Designing an antibody against a DUF192 protein

The target is a DUF192 domain-containing protein from a Planctomycetota bacterium, possibly one domain of a longer chain.

Target sequence: MVCRNLTKGNVVASRLAMADTFETRRRGYLGRTSIEPGEGMLLTPCYAIHMVGMKFALDVVFLDREMRVVAAYADVPPGTLNRSSRKAHSTLELPAGTIAAKRIEVGDTLQVLTPEEAKAAPEAKAEAK

Starting antibody variable domains: VH: QVQLQESGPGLVKPSETLSLTCTVSGYSLIPGMAWGWIRQPPGKGLEWIGSIYTTGRTYYNPSLKTRVTISVDTSKNQFSLKLSSVTAADTAVYYCARILPLKNQRTKKISPIFFIWGQGTMVTVSS VL: QSALTQPPSASGSPGQSVTISCTGTSSNIGGGYGVSWYQQHPGKAPKLMIYENSNRRSGVPDRFSGSKSGNTASLTVSGLQAEDEADYYCSSRTDGGSSVFGGGTKLTVL

Folding the sequences together gives this model.
């Protein structure tokens, strides 16, 4: 899957995994030693996460039912007991630094696309504008 | 590959409720995704019926709004159409579709495209 | 009645170009909403060809092109081939949030 920012037109994650079951949400990135640029995971439904047992930091983005960013936390360290948002319906986990690099802001609306859909509606160029 | 398939009765009596289901295969229904129903009377053009986001927000054609209900069942990977109080004018091929909202970066307007269509199912309203 | 106006028919000979118009209002096409174009062969579902006025869907031949000016969008099919004989629909969005289709154009390849 692909995560795109509808508001800004850029790709946030080109290799988005879906965590839409109890077991996949509970597991998340546990057991991994690293995460590559372009990876990401959408946990749904999910309004809270922890980093207990994690080996690396993550950027964490909380999304409402409309996929609007309601909170964004950069560089959440391993061992963090809780990050949450009462307004969230879904949680997006990304490589640390992705919020800054992709300019993810509260109020942005995100989309989830299949690879075929992403090809048909390519990323708006993220030129210096 | 993503596929959409319409299912439901091909014959509905006047004044009854037309009920169709679209089954999505190839991936799970995800928040932020949008889905639609479009119909085409025999020999005529396409008419948008309504759209729904996976989270339940709906948009309906004003001409049908009082008779239309669109719903989603994420546990079954399905979305549905109900059209009440049907007449012969509701005889048509009914299509379900994957809708992709696109933002024009110049105008900032968001417009849907009907990206993937089901094969269509004929529904005849007759006594 | 369709909110977007298309000619009911168009025709051309193999190898020629044909342009199909789609005229709306300031509340849809003229308001900056994107136009998409769909091809429908008899007995088949519509297929997306052009989106956001001029972008071709992956796999659509480059002899299909779209443009927009003011309230009017155009689909041009160059180098006509027999398989291009189909119905063509434009679509856009209104200020009220509705999706609308044109009435359709039957393209005949002579």
């Amino acid at each position: 899957m692909v995560c795109r920012n509808l508001t800004k037109g850029n790709v946030v994650a080109s290799r988005l995994a879906m965590a839409d079951t109890f077991e996949t949400r509970r597991r998340g990135y546990l057991g991994r030693t690293s995460i590559e640029p372009g990876e990401g995971m959408l946990l749904t439904p999910c309004y809270a996460i922890h980093m207990v047992g994690m080996k690396f930091a993550l950027d964490v983005v909380f999304l409402d039912r409309e996929m609007r960013v309601v909170a964004a936390y950069a560089d959440v360290p391993p061992g963090t007991l809780n990050r949450s948002s009462r307004k969230a319906h879904s949680t997006l986990e990304l490589p640390a630094g992705t919020i800054a690099a992709k300019r993810i802001e509260v109020g942005d609306t995100l989309q989830v696309l299949t690879p075929e859909e992403a090809k048909a509606a390519p990323e708006a160029k993220a030129e210096a504008k | 590959q993503v596929q959409l398939q319409e299912s439901g009765p091909g014959l509905v009596k006047p004044s009854e409720t037309l009920s169709l289901t679209c089954t999505v295969s190839g991936y799970s229904l995800i928040p932020g995704m949008a889905w639609g129903w479009i119909r085409q009377p025999p020999g005529k053009g396409l008419e948008w019926i309504g759209s729904i986001y996976t989270t339940g927000r709906t948009y309906y054609n004003p001409s049908l709004k009082t008779r239309v209900t669109i719903s989603v069942d994420t546990s079954k990977n399905q979305f549905s159409l109900k059209l009440s109080s049907v007449t012969a004018a509701d005889t048509a091929v009914y299509y379900c579709a994957r809708i992709l909202p696109l933002k024009n970066q110049r105008t900032k307007k968001i417009s849907p495209i009907f990206f993937i269509w089901g094969q269509g199912t004929m529904v005849t309203v007759s006594s | 009645q369709s909110a977007l106006t298309q000619p009911p028919s168009a025709s051309g000979s193999p190898g020629q170009s044909v342009t199909i118009s789609c005229t709306g209002t300031s509340s849809n096409i003229g308001g900056g909403y994107g136009v998409s174009w769909y091809q429908q062969h008899p007995g088949k579902a519509p297929k997306l060809m052009i989106y956001e006025n001029s972008n071709r869907r992956s796999g659509v031949p480059d002899r299909f092109s779209g443009s927009k000016s003011g309230n009017t969008a155009s689909l041009t099919v160059s180098g006509l081939q027999a398989e291009d004989e189909a119905d063509y629909y434009c679509s856009s969005r209104t200020d009220g949030g509705s999706s609308v289709f044109g009435g359709g154009t039957k393209l005949t390849v002579l």

The site spans a helix bearing Glu116, Glu117 and Ala120, a strand running from Gln111 to Leu113, and loops carrying Leu6, Thr7, Asp20, Arg65 and Glu66. Antibody residues are marked heavy or light and numbered sequentially along each chain; unmarked residues belong to the target. All structures and binding outcomes here come from computation, and none from measurement. Each candidate is built on and compared with the current lead, initially the starting design.

Problem: Do heavy Pro31Ser and heavy Gly56Val reduce predicted binding?

Solution: No, they increase it greatly, and this candidate becomes the current lead. In CDR-H1, heavy Pro31 lay against Thr44, Met67 and His89, whereas serine sits against Val112. Heavy Ile30 moves to Thr44, and heavy Tyr27 gains a hydrogen bond to the Val112 backbone. In CDR-H2, valine reaches Arg65 where glycine had no lasting contact. Either a better-seated loop or the added packing could explain the gain.

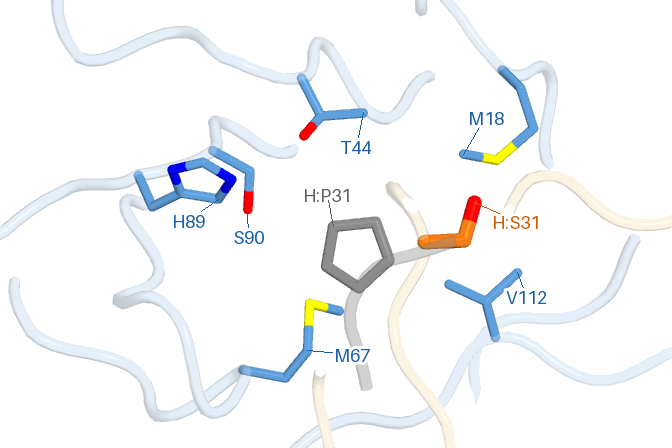
Heavy Pro31Ser near Thr44, Met67, His89 and Val112, with the old side chain gray, the new one orange and target residues blue. Each close-up shows one of several predicted models, with close polar atoms joined by dashes; the text follows the consensus of the predictions, so the two can differ.

Problem: Should I expect heavy Gly32Leu and heavy Pro101Leu to boost binding?

Solution: No, expect a decline. Heavy Leu32 only grazes Arg65. In CDR-H3, heavy Leu101 keeps proline's backbone hydrogen bond to Gln111 and adds contact with Leu6. Heavy Ile30 leaves Thr44 for Asp20, a poorer partner for a nonpolar side chain, which may contribute.

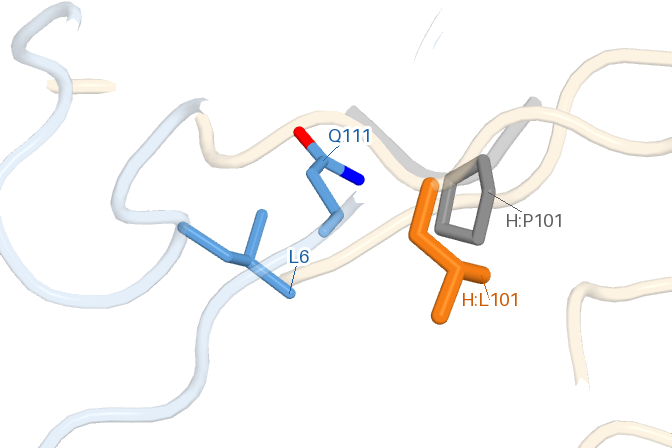
Heavy Pro101Leu beside Leu6 and Gln111.

Problem: Is predicted binding preserved with heavy Pro101Leu and heavy Lys103Arg?

Solution: No, it is reduced. Both new side chains reach Leu6, and the hydrogen bonds to Gln111 and Thr7 persist. However, the antibody shifts, breaking the bonds from heavy Tyr27 to Val112 and heavy Ser28 to Asp20. Extra packing in CDR-H3 apparently fails to make up for these losses in CDR-H1.

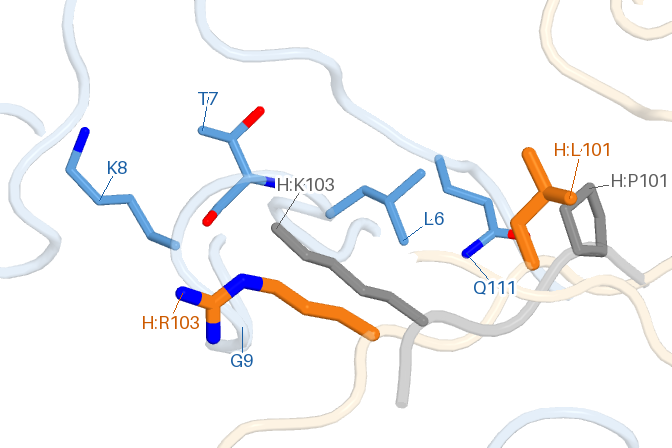
Heavy Lys103Arg and Pro101Leu near Leu6, Thr7 and Gln111.

Problem: Are heavy Met33Tyr and light Arg57Asn tolerated without loss of modelled affinity?

Solution: No, much of it is lost. Flexible heavy Met33 rests on Gln111 and Leu113, but the stiffer tyrosine finds no stable contact. In CDR-L2, the short, neutral asparagine gives up arginine's salt bridge with Glu116 and only brushes Ala120. Either loss could account for the drop.

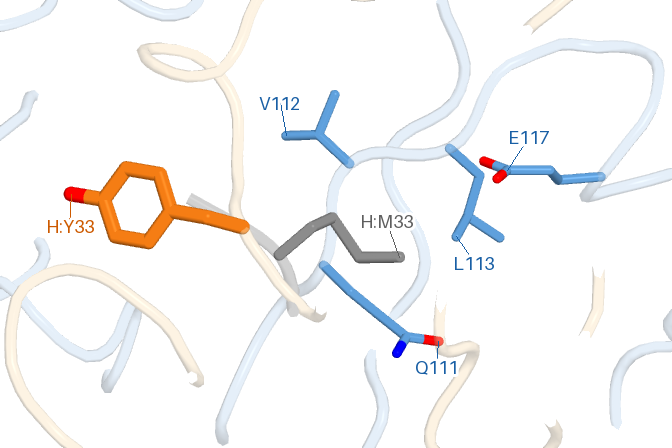
Heavy Met33Tyr near Gln111, Val112 and Leu113.

Problem: Imagine the current lead with only heavy Ser28Arg and heavy Phe115Leu changed. How would its affinity compare?

Solution: It is predicted to be comparable, and the current lead stays. Arginine turns serine's hydrogen bond with Asp20 into a salt bridge. Heavy Phe115 covers Glu116, Glu117 and Ala120, while the smaller leucine reaches only Glu117. The pose also moves, so gains and losses may be cancelling.

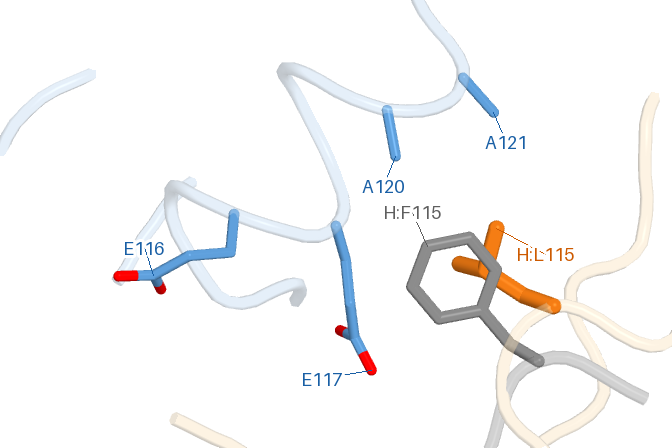
Heavy Phe115Leu beside Glu116, Glu117 and Ala120.

Problem: Do heavy Ile30Tyr and heavy Arg98Met reduce predicted binding?

Solution: Yes, sharply. In the current lead, heavy Ile30 touches Thr44, and heavy Arg98 in CDR-H3 lies against Glu117 and forms a salt bridge with it. Methionine lacks that charge, and tyrosine needs more room than isoleucine. No reliable bound arrangement emerges, so the new contacts are unknown.

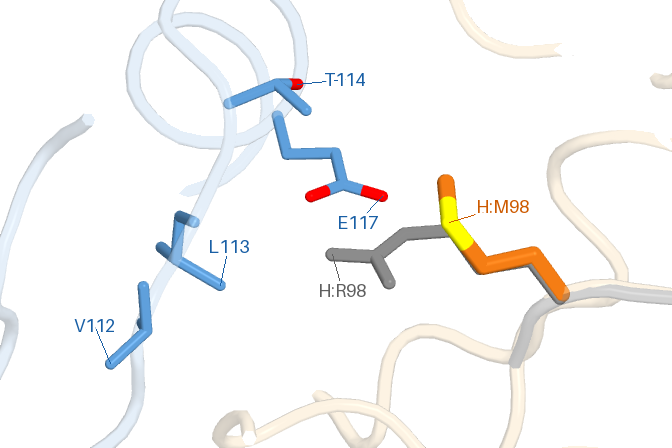
Heavy Arg98Met laid onto the earlier design's pose, near Leu113, Thr114 and Glu117.

Problem: Should I expect heavy Lys103Ile and light Tyr51Met to boost binding?

Solution: No, expect little change, so the current lead stays. Isoleucine trades lysine's hydrogen bond to the Thr7 backbone for packing against Leu6 and Thr7. In the light framework, methionine still touches Ala120 but loses tyrosine's hydrogen bond to its backbone. The bond from heavy Ser28 to Asp20 also goes. Nonpolar contact may be enough at both replaced positions.

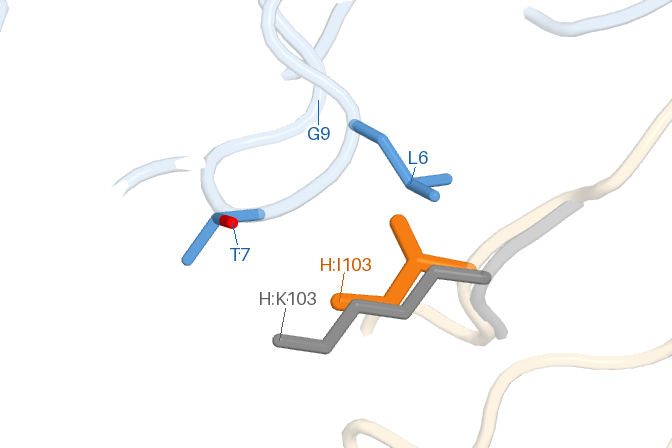
Heavy Lys103Ile beside Leu6, Thr7 and Gly9.

Problem: Is predicted binding preserved with heavy Tyr27His and heavy Arg57Leu?

Solution: No, it falls. Histidine still meets Met1 and Val112 but lacks tyrosine's hydrogen bond to the Val112 backbone. In CDR-H2, leucine forfeits arginine's salt bridge with Glu66 and makes no lasting contact. Heavy Ser28 also loses Asp20. These missing polar links are a plausible cause.

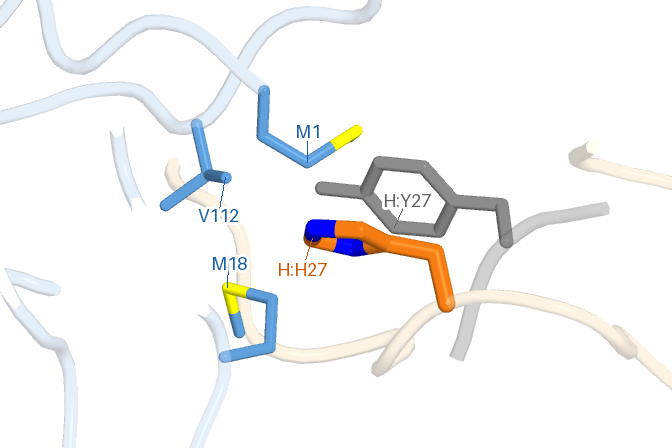
Heavy Tyr27His near Met1, Met18 and Val112.

Problem: Are heavy Ser31Lys and heavy Arg98Phe tolerated without loss of modelled affinity?

Solution: No, it drops steeply. Lysine puts a long, charged side chain where small heavy Ser31 meets Val112, and phenylalanine cannot replace arginine's charge pairing with Glu117. The complex is too uncertain to show new contacts, and either replacement could be responsible.

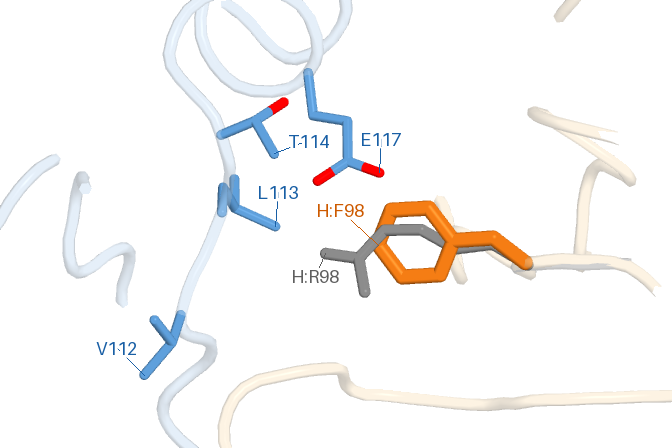
Heavy Arg98Phe laid onto the earlier design's pose, near Leu113, Thr114 and Glu117.

Problem: Imagine a version differing from the current lead only by heavy Ser28Tyr and heavy Met33His. How would its affinity compare?

Solution: It is predicted to be lower. Tyrosine abandons serine's hydrogen bond with Asp20 and leans on Met18. Histidine bonds to the Val112 backbone but gives up methionine's contacts with Gln111 and Leu113. The antibody shifts, pulling heavy Ser31 off Val112. A ring at heavy 33 may fit this strand less well than a flexible chain.

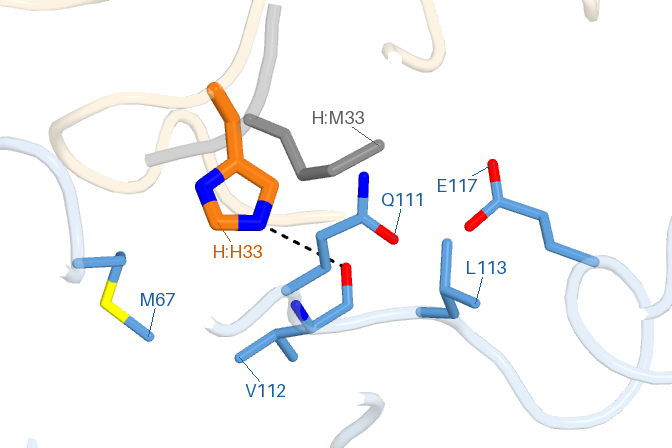
Heavy Met33His near Gln111, Val112 and Leu113.

Problem: Do heavy Thr55Asp and heavy Arg98Ser reduce predicted binding?

Solution: Yes, by a wide margin. Heavy Thr55 only skims Arg65, whereas heavy Arg98 pairs with Glu117, which the short, neutral serine cannot do in the same way. Again there is no trustworthy pose. Methionine, phenylalanine and serine at heavy 98 all accompany this result, pointing to the lost arginine, although each comes with another replacement.

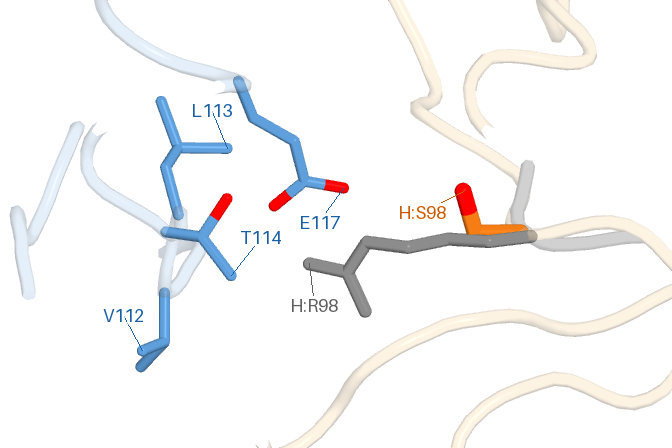
Heavy Arg98Ser near Leu113, Thr114 and Glu117.

Problem: Should I expect heavy Pro112Thr and light Asn53Asp to boost binding?

Solution: Yes, a boost is predicted, and this candidate becomes the current lead. Neither position, in CDR-H3 and CDR-L2 respectively, holds a steady target contact before or after. Elsewhere, heavy Leu100 gains Leu113, heavy Met33 loses Gln111, and heavy Gln105 takes over the Thr7 backbone bond from heavy Lys103. CDR-H3 may be settling differently, but the contacts offer no direct explanation.

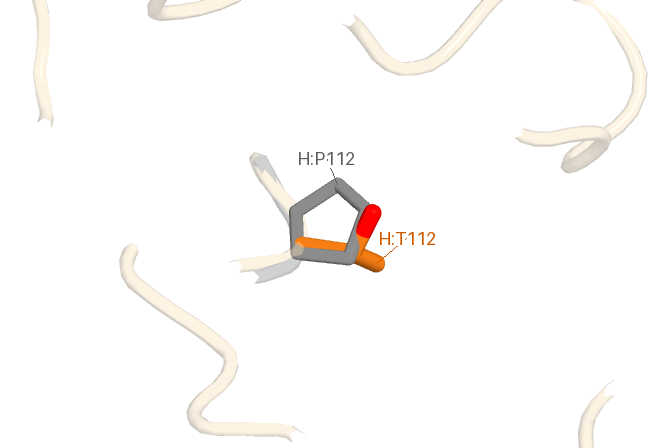
Heavy Pro112Thr, with no target residue close enough to be drawn.

Problem: Is predicted binding preserved with heavy Gly32Leu and heavy Lys103Arg?

Solution: Yes, essentially, and the current lead stays. Leucine gains contact with Val112, which glycine lacked, while heavy Tyr27 loses its hold there. Arginine keeps lysine's packing on Leu6 and Thr7 and adds a bond to the Thr7 backbone. Each replacement fared worse alongside heavy Pro101Leu, which casts suspicion on that leucine, though the current lead has since changed.

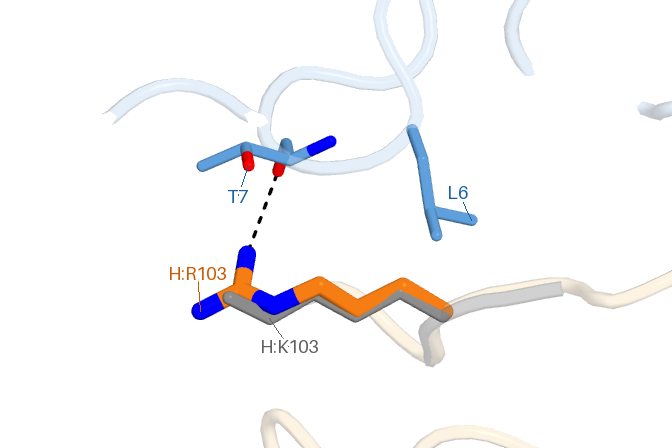
Heavy Lys103Arg beside Leu6 and Thr7.

Problem: Are heavy Pro101Gln and heavy Leu102Trp tolerated without loss of modelled affinity?

Solution: Yes, it is about unchanged, and the current lead stays. Glutamine keeps the backbone bond to Gln111 and adds Leu6. Heavy Leu102 touches Ala121, while the broad tryptophan also spreads over Arg4, Leu113, Ala120 and Pro122. That gain may be offset in CDR-H1, where packing against Val112, Thr44 and Leu113 is lost.

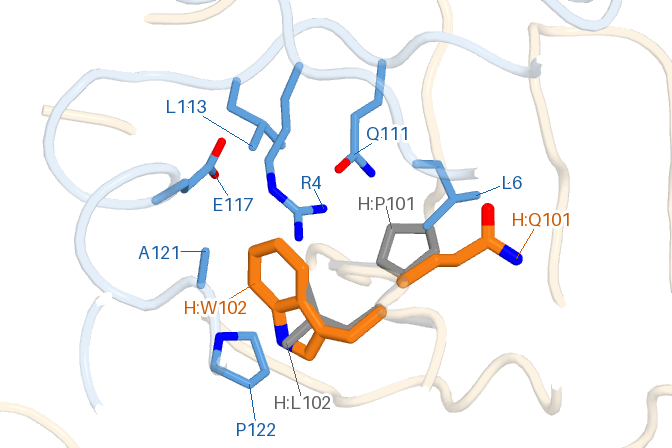
Heavy Leu102Trp and Pro101Gln near Arg4, Leu6, Gln111, Leu113, Ala121 and Pro122.

Problem: Imagine the current lead altered only by heavy Arg57Ile and light Tyr51Phe. How would its affinity compare?

Solution: It is predicted to be lower. Isoleucine touches Glu66 without forming arginine's salt bridge, though it removes a like charge near Arg68. Phenylalanine stays against Ala120 but has no hydroxyl to bond with its backbone. Light Tyr51Met lost that bond in a candidate that held steady, so the salt bridge is the likelier cost.

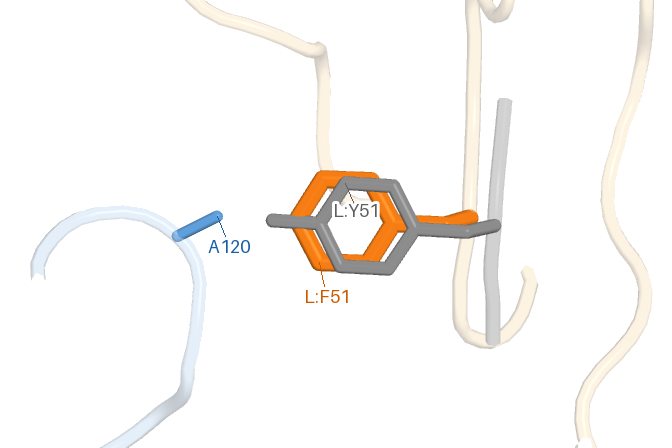
Light Tyr51Phe beside Ala120.

The best design overall carries heavy Pro31Ser, Gly56Val and Pro112Thr with light Asn53Asp. Its interface is modelled with confidence, and it is predicted to bind far better than the start.

Final sequences: VH: QVQLQESGPGLVKPSETLSLTCTVSGYSLISGMAWGWIRQPPGKGLEWIGSIYTTVRTYYNPSLKTRVTISVDTSKNQFSLKLSSVTAADTAVYYCARILPLKNQRTKKISTIFFIWGQGTMVTVSS VL: QSALTQPPSASGSPGQSVTISCTGTSSNIGGGYGVSWYQQHPGKAPKLMIYEDSNRRSGVPDRFSGSKSGNTASLTVSGLQAEDEADYYCSSRTDGGSSVFGGGTKLTVL

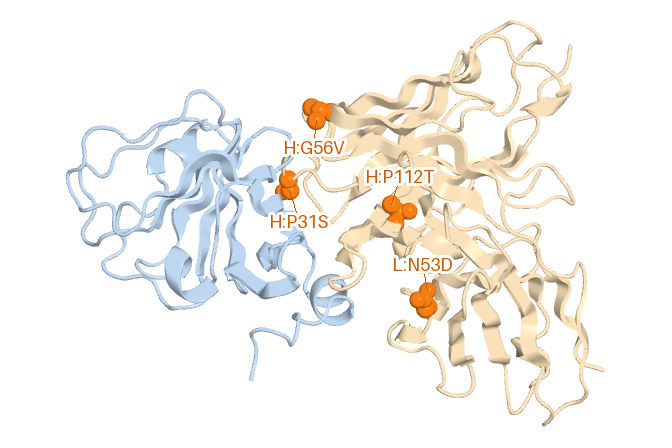
The final complex, with the target pale blue, the antibody pale orange and side chains that differ from the start as orange spheres.

The predictions favor positive side chains facing the target's glutamates: above all heavy Arg98 at Glu117, along with heavy Arg57 at Glu66 and light Arg57 at Glu116. Along the central strand they favor heavy Tyr27 and a small heavy Ser31 at Val112, with flexible, nonpolar heavy Met33 and Leu100 at Leu113. Heavy Val56 against Arg65 belongs to the preferred combination, as do heavy Thr112 and light Asp53, which make no steady contact. Heavy 102, 103 and 115 appear more forgiving, though added bulk brings no clear gain.

The predictions argue against neutralizing those three arginines, placing a ring at heavy 33, or putting leucine at heavy 101. Because every replacement comes in a pair, each of these single-position preferences remains an inference.